# Fitting a helical minibinder to an Eco47II family endonuclease

This site on an Eco47II family restriction endonuclease poses a mixed chemical problem. A helix presents leucine and tyrosine beside glutamate and serine, while the neighboring loops carry lysines and a phenylalanine. A binder has to cover the nonpolar surfaces while leaving the charged groups with water or a partner. All structures and binding effects described here come from computational prediction rather than measurement.

Target sequence: MHNYGLTWIDNEELYKVTYETFKKPFEKAYDGFDPYNSKNSVDPLGALFYMAALNISFDAWVDIERSRQIGKTLQNAVGTWHQRVLGLAEDWKDKGANGGVFDLESISPIYGYEPYPDKPKTIIAEVKNKFNTIKASDEKALHLKMYEQVSSRGKKSTVAYLIQIIPKDGEKYNKPWVPSKAFETPLVRHIDGYSAYNLVFKHNGALEELYNALPSILKDVIHNLDLKSFAVSEADIIKLANLFKSTY

Starting minibinder, 69 residues: MTRREILKYQTGGYQRIFAAHTAEFLSDEGLTDEEWRDYLEHISVAAAQIAETKAQLRRVDNGGDDDDS

In silico complex, binder last:
């Protein structure tokens, strides 16, 4: 039984979601990296440009390329992880794994969310890790998808959210989302991750508490994968706390 | 996706939005004045978008630029 001191989420399920999401990415990150293995799909022209720009050796570039490929894999896993964690909330379901149109859906109508505190609505949501992870040309298509779903489900009973976990410039928001040339409606919205976690878990500061527990969760995951032990130094805990504050 | 494929996707999406709001508008008894105006706004917006995307499709199909000239 895992316990991280979080009162608003099943801590054992949080551990399991984290383990399942990061098992393969972490195992891959601990593997050796061979730039000559064709499965690693390195760009030799890119390697030379990197070496020139940074004034580094080939061996230093190999370390950078390994880190870049690990980083891409982890970035994708973090996005999936947020979707799965949000799906652990009592009144919510992760719909992405079941072939649903959206990543998340509230199980029943929810009261008390901005801007409809007195009118309950089912919430459907797409989850993106950063505010600018969607190409501008694809934003209008996503908005249309969201608007079509709100319309077909009934706009009296449904609101759609684009959840952008990492906001631009530390901004907290919950407002109509109006990408270029999209029709503005209060029923198609975007929301930052801090505000979204508060909404979904009905707990102010949920994302910050999760962040503060994450070193312990990751220690357990790494341990149970029989990988190197993991711990965050006291000095790094302070730096990570400051990083969270600057992000939100 | 090609520009033509994007425009066809958008036309279809707004057609379905138009149909959904029209069906709700026609099926709901006892709409408040606010609800009535809101449904009509969505219907009107969808119709305008259908017209715009169809006009752009016609220009693409005629080999012209995207500017209305």
């Amino acid at each position: 039984m895992h316990n991280y001191g979080l009162t608003w989420i099943d801590n054992e399920e949080l551990y399991k979601v984290t383990y399942e999401t990061f098992k393969k990415p972490f195992e891959k990150a601990y593997d050796g990296f061979d730039p000559y293995n064709s499965k690693n799909s390195v760009d030799p022209l890119g390697a030379l440009f990197y070496m020139a720009a940074l004034n580094i050796s080939f061996d230093a570039w190999v370390d950078i390329e390994r880190s870049r490929q690990i980083g891409k894999t982890l970035q994708n896993a973090v996005g999936t992880w947020h979707q799965r964690v949000l799906g652990l909330a009592e009144d919510w379901k992760d719909k992405g794994a079941n072939g649903g149109v959206f990543d998340l859906e509230s199980i029943s109508p929810i009261y008390g969310y901005e801007p409809y505190p007195d009118k309950p609505k089912t919430i459907i949501a797409e989850v993106k890790n950063k505010f600018n992870t969607i190409k501008a040309s694809d934003e209008k298509a996503l908005h249309l998808k969201m608007y079509e779903q709100v319309s077909s489900r009934g706009k009296k009973s449904t609101v759609a959210y684009l959840i952008q976990i990492i906001p631009k410039d530390g901004e907290k928001y919950n407002k109509p989302w109006v990408p270029s040339k999209a029709f503005e409606t209060p029923l198609v919205r975007h929301i930052d991750g801090y505000s979204a976690y508060n909404l979904v878990f009905k707990h102010n500061g949920a994302l910050e508490e999760l962040y503060n527990a994450l070193p312990s969760i990751l220690k357990d995951v790494i341990h149970n994968l029989d990988l190197k032990s993991f711990a965050v130094s006291e000095a790094d805990i302070i730096k990570l706390a400051n990083l969270f504050k600057s992000t939100y | 996706m090609t520009r033509r494929e994007i425009l066809k996707y958008q036309t279809g999406g707004y057609q379905r939005i138009f149909a959904a709001h029209t069906a709700e508008f026609l099926s709901d008894e006892g709409l408040t004045d606010e609800e009535w105006r809101d449904y009509l706004e969505h219907i009107s917006v969808a119709a305008a978008q259908i017209a715009e995307t169809k006009a752009q499709l016609r220009r693409v199909d005629n080999g012209g630029d995207d500017d209305d000239s």

Each mutant of the binder is compared with the template, meaning the best design so far, which at first is the starting sequence.

## The lysine loop and its neighbors

The first mutant combines p.Asp38Ala and p.Tyr39Val in the binder's second helix. Asp38 forms a salt bridge with target Lys155, and Tyr39 lies against target Lys155 and Lys156. The pair is predicted to destabilize the complex, and no reliable binding geometry emerges. Losing either the charge pairing or the ring's cover of the lysine stems could be responsible.

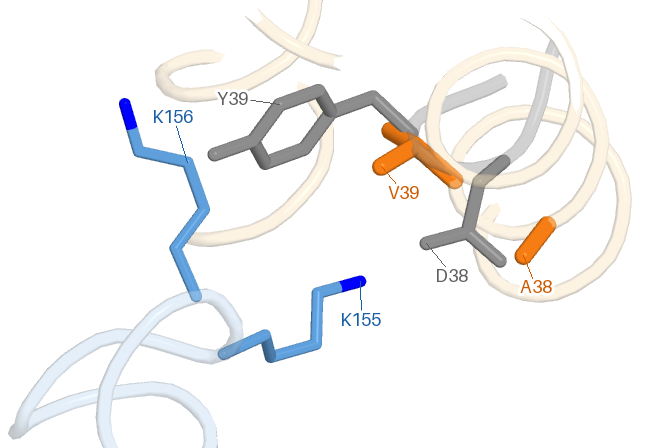
The changes p.Asp38Ala and p.Tyr39Val near target Lys155 and Lys156, with old side chains gray, new ones orange and target residues blue. Throughout, dashed lines are the polar contacts of just the one model drawn; the discussion ignores those that don't recur across predictions.

The change p.His42Glu replaces a histidine that hydrogen-bonds to target Tyr147 and nestles among Tyr147, Lys155 and Phe183. The prediction is a less stable complex. The binder's placement is uncertain, but a flexible carboxylate is plausibly a poor substitute for a ring between aromatic neighbors.

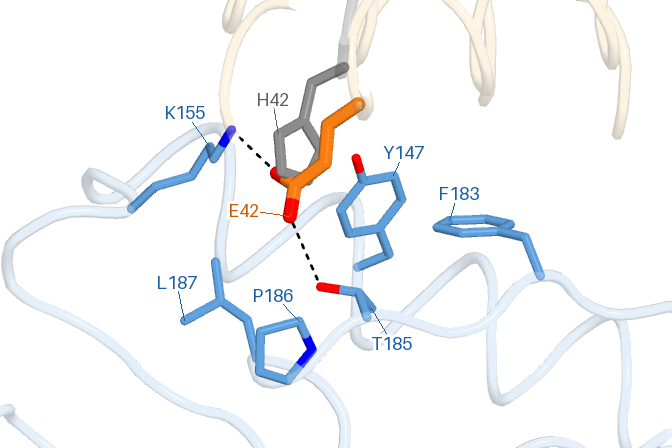
Binder p.His42Glu among target Tyr147, Lys155, Phe183 and Thr185.

With p.Tyr39His, only the ring lying against target Lys155 and Lys156 changes. This is predicted to destabilize the complex. The new contacts cannot be assigned, though the result suggests that the lysines' hydrocarbon stems prefer tyrosine's broader face.

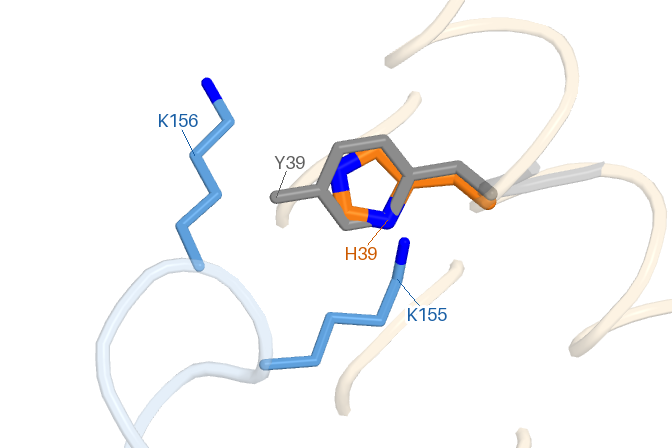
The p.Tyr39His mutant laid onto the template's pose, beside target Lys155 and Lys156.

Another mutant pairs p.Gln10Trp, at a first-helix contact with target Leu144, with p.His42Leu, at the hydrogen bond to target Tyr147. Together they are expected to destabilize the complex, and the binder finds no dependable position. Leucine's side chain cannot hydrogen-bond and tryptophan adds considerable bulk, so either might contribute.

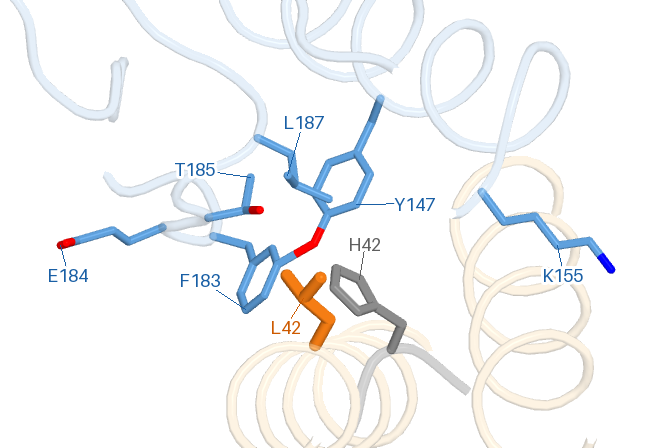
Binder p.His42Leu with target Tyr147, Lys155 and Phe183.

The change p.Glu24Lys reverses the charge of a residue that only grazes target Gly154. It is predicted to destabilize the complex. With no trustworthy pose, contacts do not explain this, although repulsion from the target's nearby Lys155 and Lys156 is a reasonable guess.

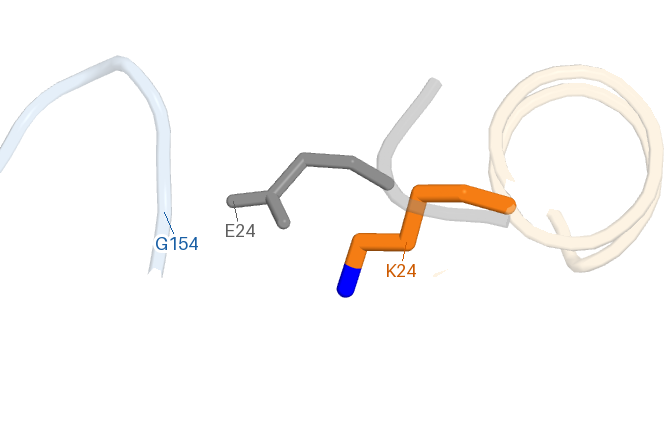
Binder p.Glu24Lys next to target Gly154.

Next come p.Ala20Glu and p.Asp28Leu. Ala20 rests on target Ser151, while Asp28, in the binder's loop, forms a salt bridge with target Lys156. The modelled complex is destabilized, and its geometry is unresolved. Crowding at the serine and loss of the charge pair are both possible causes.

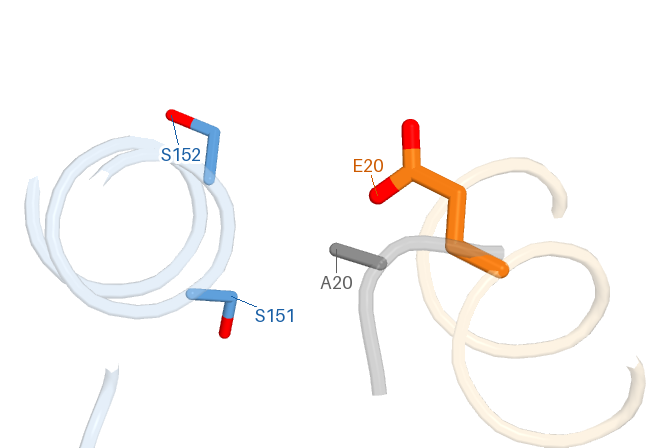
Binder p.Ala20Glu opposite target Ser151 and Ser152.

## The target helix and the adjoining phenylalanine

The change p.Ile17Leu reshapes a side chain seated against target Tyr147, Glu148 and Ser151. It is predicted to destabilize the complex, leaving leucine's contacts uncertain. Because the two residues are isomers, the position of the branch probably matters in addition to nonpolar character.

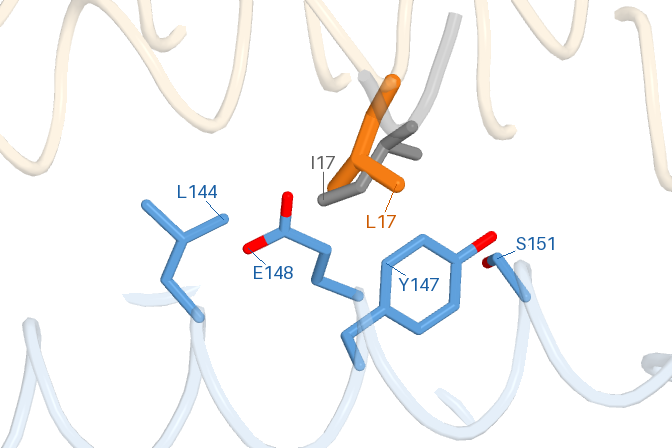
Binder p.Ile17Leu against target Leu144, Tyr147, Glu148 and Ser151.

In the mutant carrying p.Tyr14Phe and p.Asp38Gln, the ring touching target Leu144 loses its hydroxyl, and the partner of target Lys155 becomes neutral. Destabilization is the predicted result, without a well-defined pose. Both mutants that remove the Asp38 charge fare worse, which is consistent with a useful salt bridge, but neither isolates it.

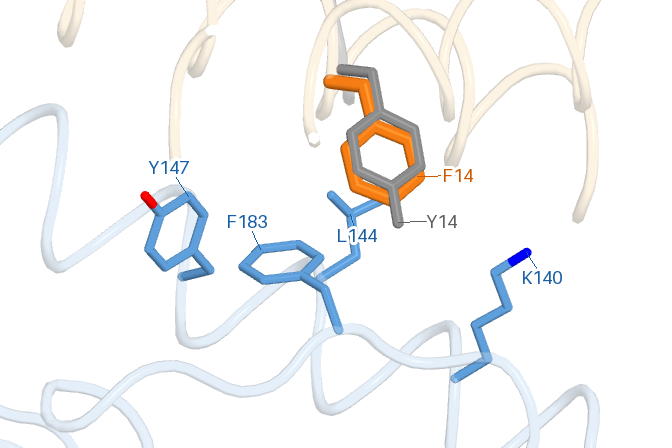
Binder p.Tyr14Phe near target Lys140, Leu144, Tyr147 and Phe183.

The changes p.Tyr9Trp and p.His42Phe exchange one ring for another at both sites. Tyr9 contacts target Leu144, and His42 hydrogen-bonds to target Tyr147. The combination is computed to destabilize the complex, and the new rings cannot be placed reliably. Phenylalanine lacks histidine's polar nitrogens, but the larger tryptophan could equally be at fault.

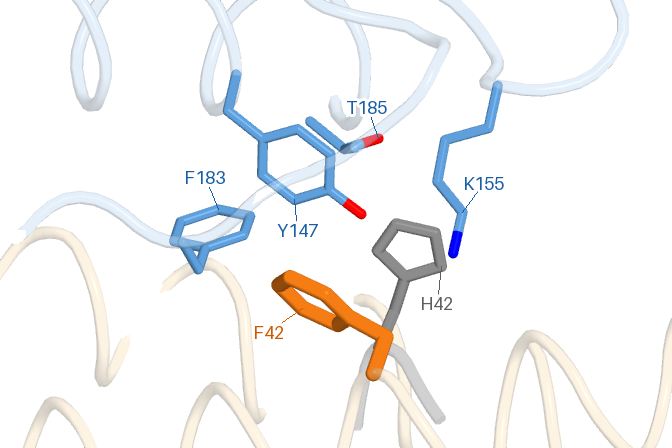
Binder p.His42Phe among target Tyr147, Lys155, Phe183 and Thr185.

With p.Ile17Tyr, an aromatic ring takes the isoleucine's place against target Tyr147, Glu148 and Ser151. The complex is predicted to lose stability. No convincing arrangement emerges, but alongside the leucine result this suggests a space suited to isoleucine's compact shape.

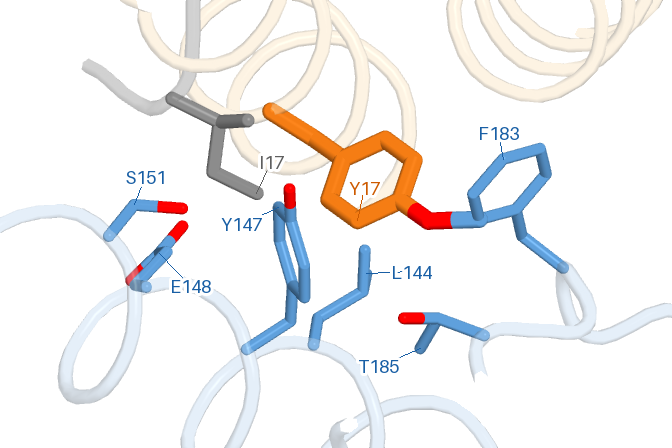
Binder p.Ile17Tyr with target Leu144, Tyr147, Glu148, Ser151 and Phe183.

The change p.Val45Asp puts an acid where valine meets target Phe183. It is predicted to destabilize the complex. The pose is uncertain, but the likely cost is stripping water from a carboxylate beside a nonpolar ring that offers little in return.

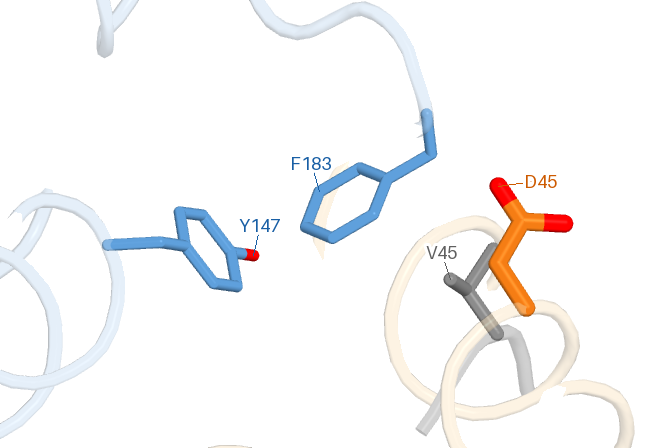
Binder p.Val45Asp near target Tyr147 and Phe183.

The change p.Gly13Leu adds a side chain in the first helix, where glycine makes only glancing contact with target Leu144 and Glu148. It is predicted to stabilize the complex greatly, and this mutant becomes the template. Leu13 packs against target Leu144, Lys145 and Glu148. It probably fills an empty space, and leucine also favors a helix more than glycine does.

The surrounding contacts shift too. Binder His21 gains hydrogen bonds to target Tyr147 and Lys155, binder Gln10 leaves target Leu144, and binder Ile17 and His21 lose their packing against target Ser151.

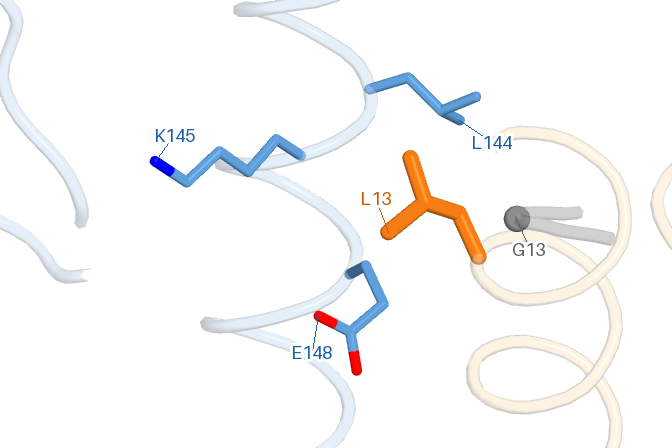
Binder p.Gly13Leu facing target Leu144, Lys145 and Glu148.

On this template, p.Tyr9Glu is combined with p.His21Val. Tyr9 now only brushes target Lys145, whereas His21 packs against and hydrogen-bonds to target Tyr147 and Lys155. A large stabilization of the complex is predicted, and both changes are carried forward.

Glu9 makes no lasting target contact, and Val21 scarcely reaches target Ser151. Elsewhere, binder Gln10 and Ile17 regain target Leu144 and Ser151, respectively, and binder Glu24 settles against target Gly154. The new residues' own contacts do not explain the gain. The first helix may seat better, but neither change can be credited alone.

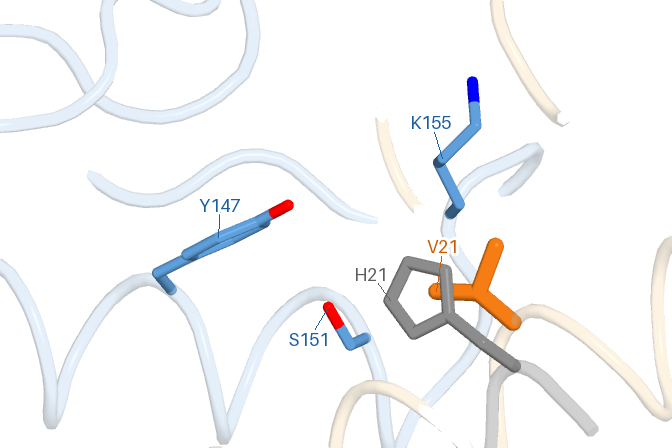
Binder p.His21Val beside target Tyr147, Ser151 and Lys155.

## Around target Tyr147 and Phe183

The next mutant carries p.Ile17Lys and p.Glu41Ser. Ile17 sits against target Tyr147, Glu148 and Ser151, and Glu41 lies along target Phe183. The pair is predicted to destabilize the complex severely, with no credible bound arrangement. Burying a lysine charge could be costly, and serine may be too short to reach the phenylalanine, but these effects cannot be separated.

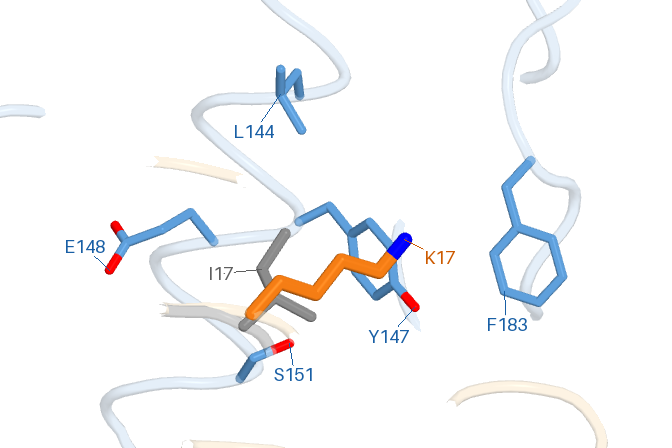
The mutant containing p.Ile17Lys laid onto the template's pose, with target Leu144, Tyr147, Glu148 and Ser151.

The change p.Val45Tyr enlarges a side chain that touches target Phe183. It is predicted to stabilize the complex and joins the template. Tyr45 reaches both Tyr147 and Phe183 of the target. Taken with the aspartate result, this suggests that the position rewards broad, uncharged surface. Binder Val21 and Glu35 also gain packing against target Lys155 and Tyr116, respectively, although binder Glu34 comes close to the like charge of target Glu114.

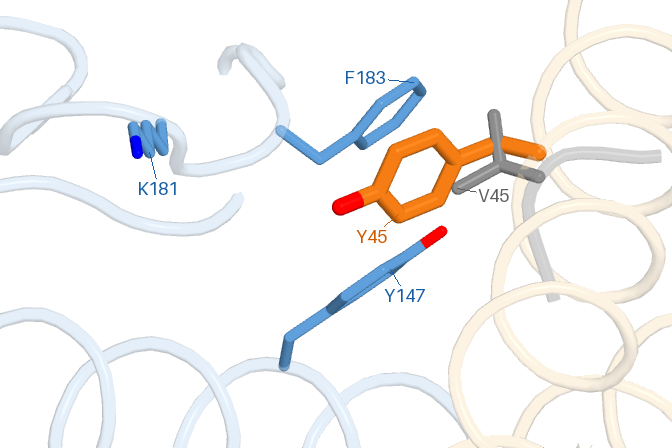
Binder p.Val45Tyr with target Tyr147, Lys181 and Phe183.

With p.His42Trp, a larger ring replaces the histidine, which hydrogen-bonds to target Tyr147 and now contacts target Tyr147, Lys155, Phe183 and Thr185. Predicted stability is essentially unchanged, so the template keeps histidine. Trp42 retains those neighbors, makes a backbone hydrogen bond with Tyr147 and also reaches target Val150, Ser151 and Leu187. Binder Ala20 gains target Ser151, while binder Val21 loses target Lys155. The cost of accommodating the ring may offset its wider contact.

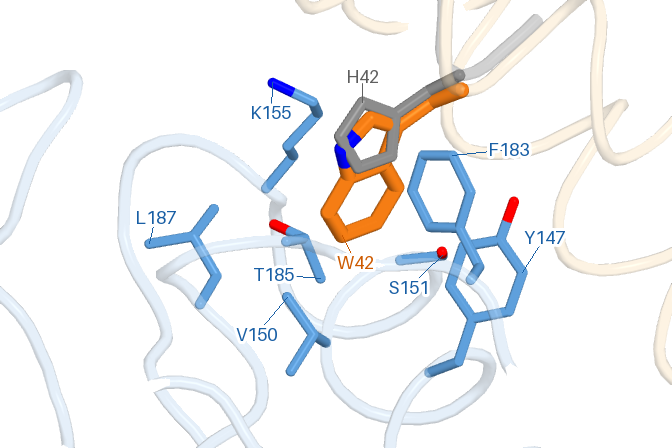
Binder p.His42Trp among target Tyr147, Val150, Ser151, Lys155, Phe183 and Leu187.

The change p.His42Ser puts a small hydroxyl-bearing residue in the same spot between target Tyr147 and Phe183. This is predicted to destabilize the complex and is not kept. Ser42 still hydrogen-bonds to Tyr147 but packs only against Phe183. Binder Tyr45 and Glu24 also lose packing against target Tyr147 and Lys155, respectively. The hydrogen bond apparently needs a ring's bulk alongside it.

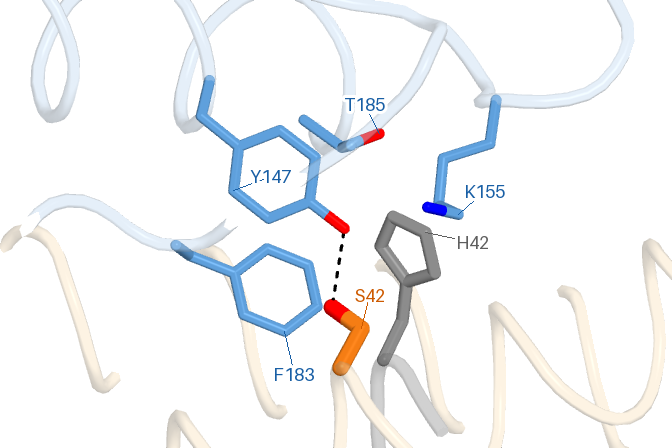
Binder p.His42Ser with target Tyr147, Lys155, Phe183 and Thr185.

## The whole interface

The best design of the series carries p.Tyr9Glu, p.Gly13Leu, p.His21Val and p.Val45Tyr. It is predicted to form a far more stable complex than the starting design, and its interface is modelled with confidence.

Final sequence: MTRREILKEQTGLYQRIFAAVTAEFLSDEGLTDEEWRDYLEHISYAAAQIAETKAQLRRVDNGGDDDDS

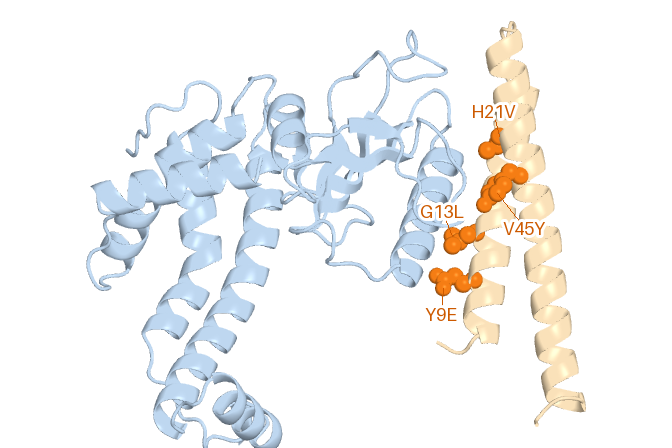
The final complex, with the target pale blue, the binder pale orange and side chains that differ from the start shown as orange spheres.

Against the target helix, the predictions favor closely fitted nonpolar side chains: leucine at binder position 13 over target Leu144 and Glu148, and isoleucine at 17 against target Tyr147, Glu148 and Ser151. Binder Gln10 and Tyr14 add cover for target Leu144. Valine at 21 and glutamate at 9 are favored as a pair.

At target Tyr147 and Phe183, the predictions favor rings: tyrosine at binder position 45, and a ring able to hydrogen-bond at 42, where histidine and tryptophan do about equally well. Around target Lys155 and Lys156, they favor keeping binder Tyr39 and the acidic Glu24, Asp28 and Asp38, although the evidence for the aspartates comes only from paired changes.

The choices to avoid, by these predictions, are glycine at binder position 13, a reshaped or larger side chain at 17, a positive charge at 24, a smaller residue at 39 or 42, and an acid at 42 or 45.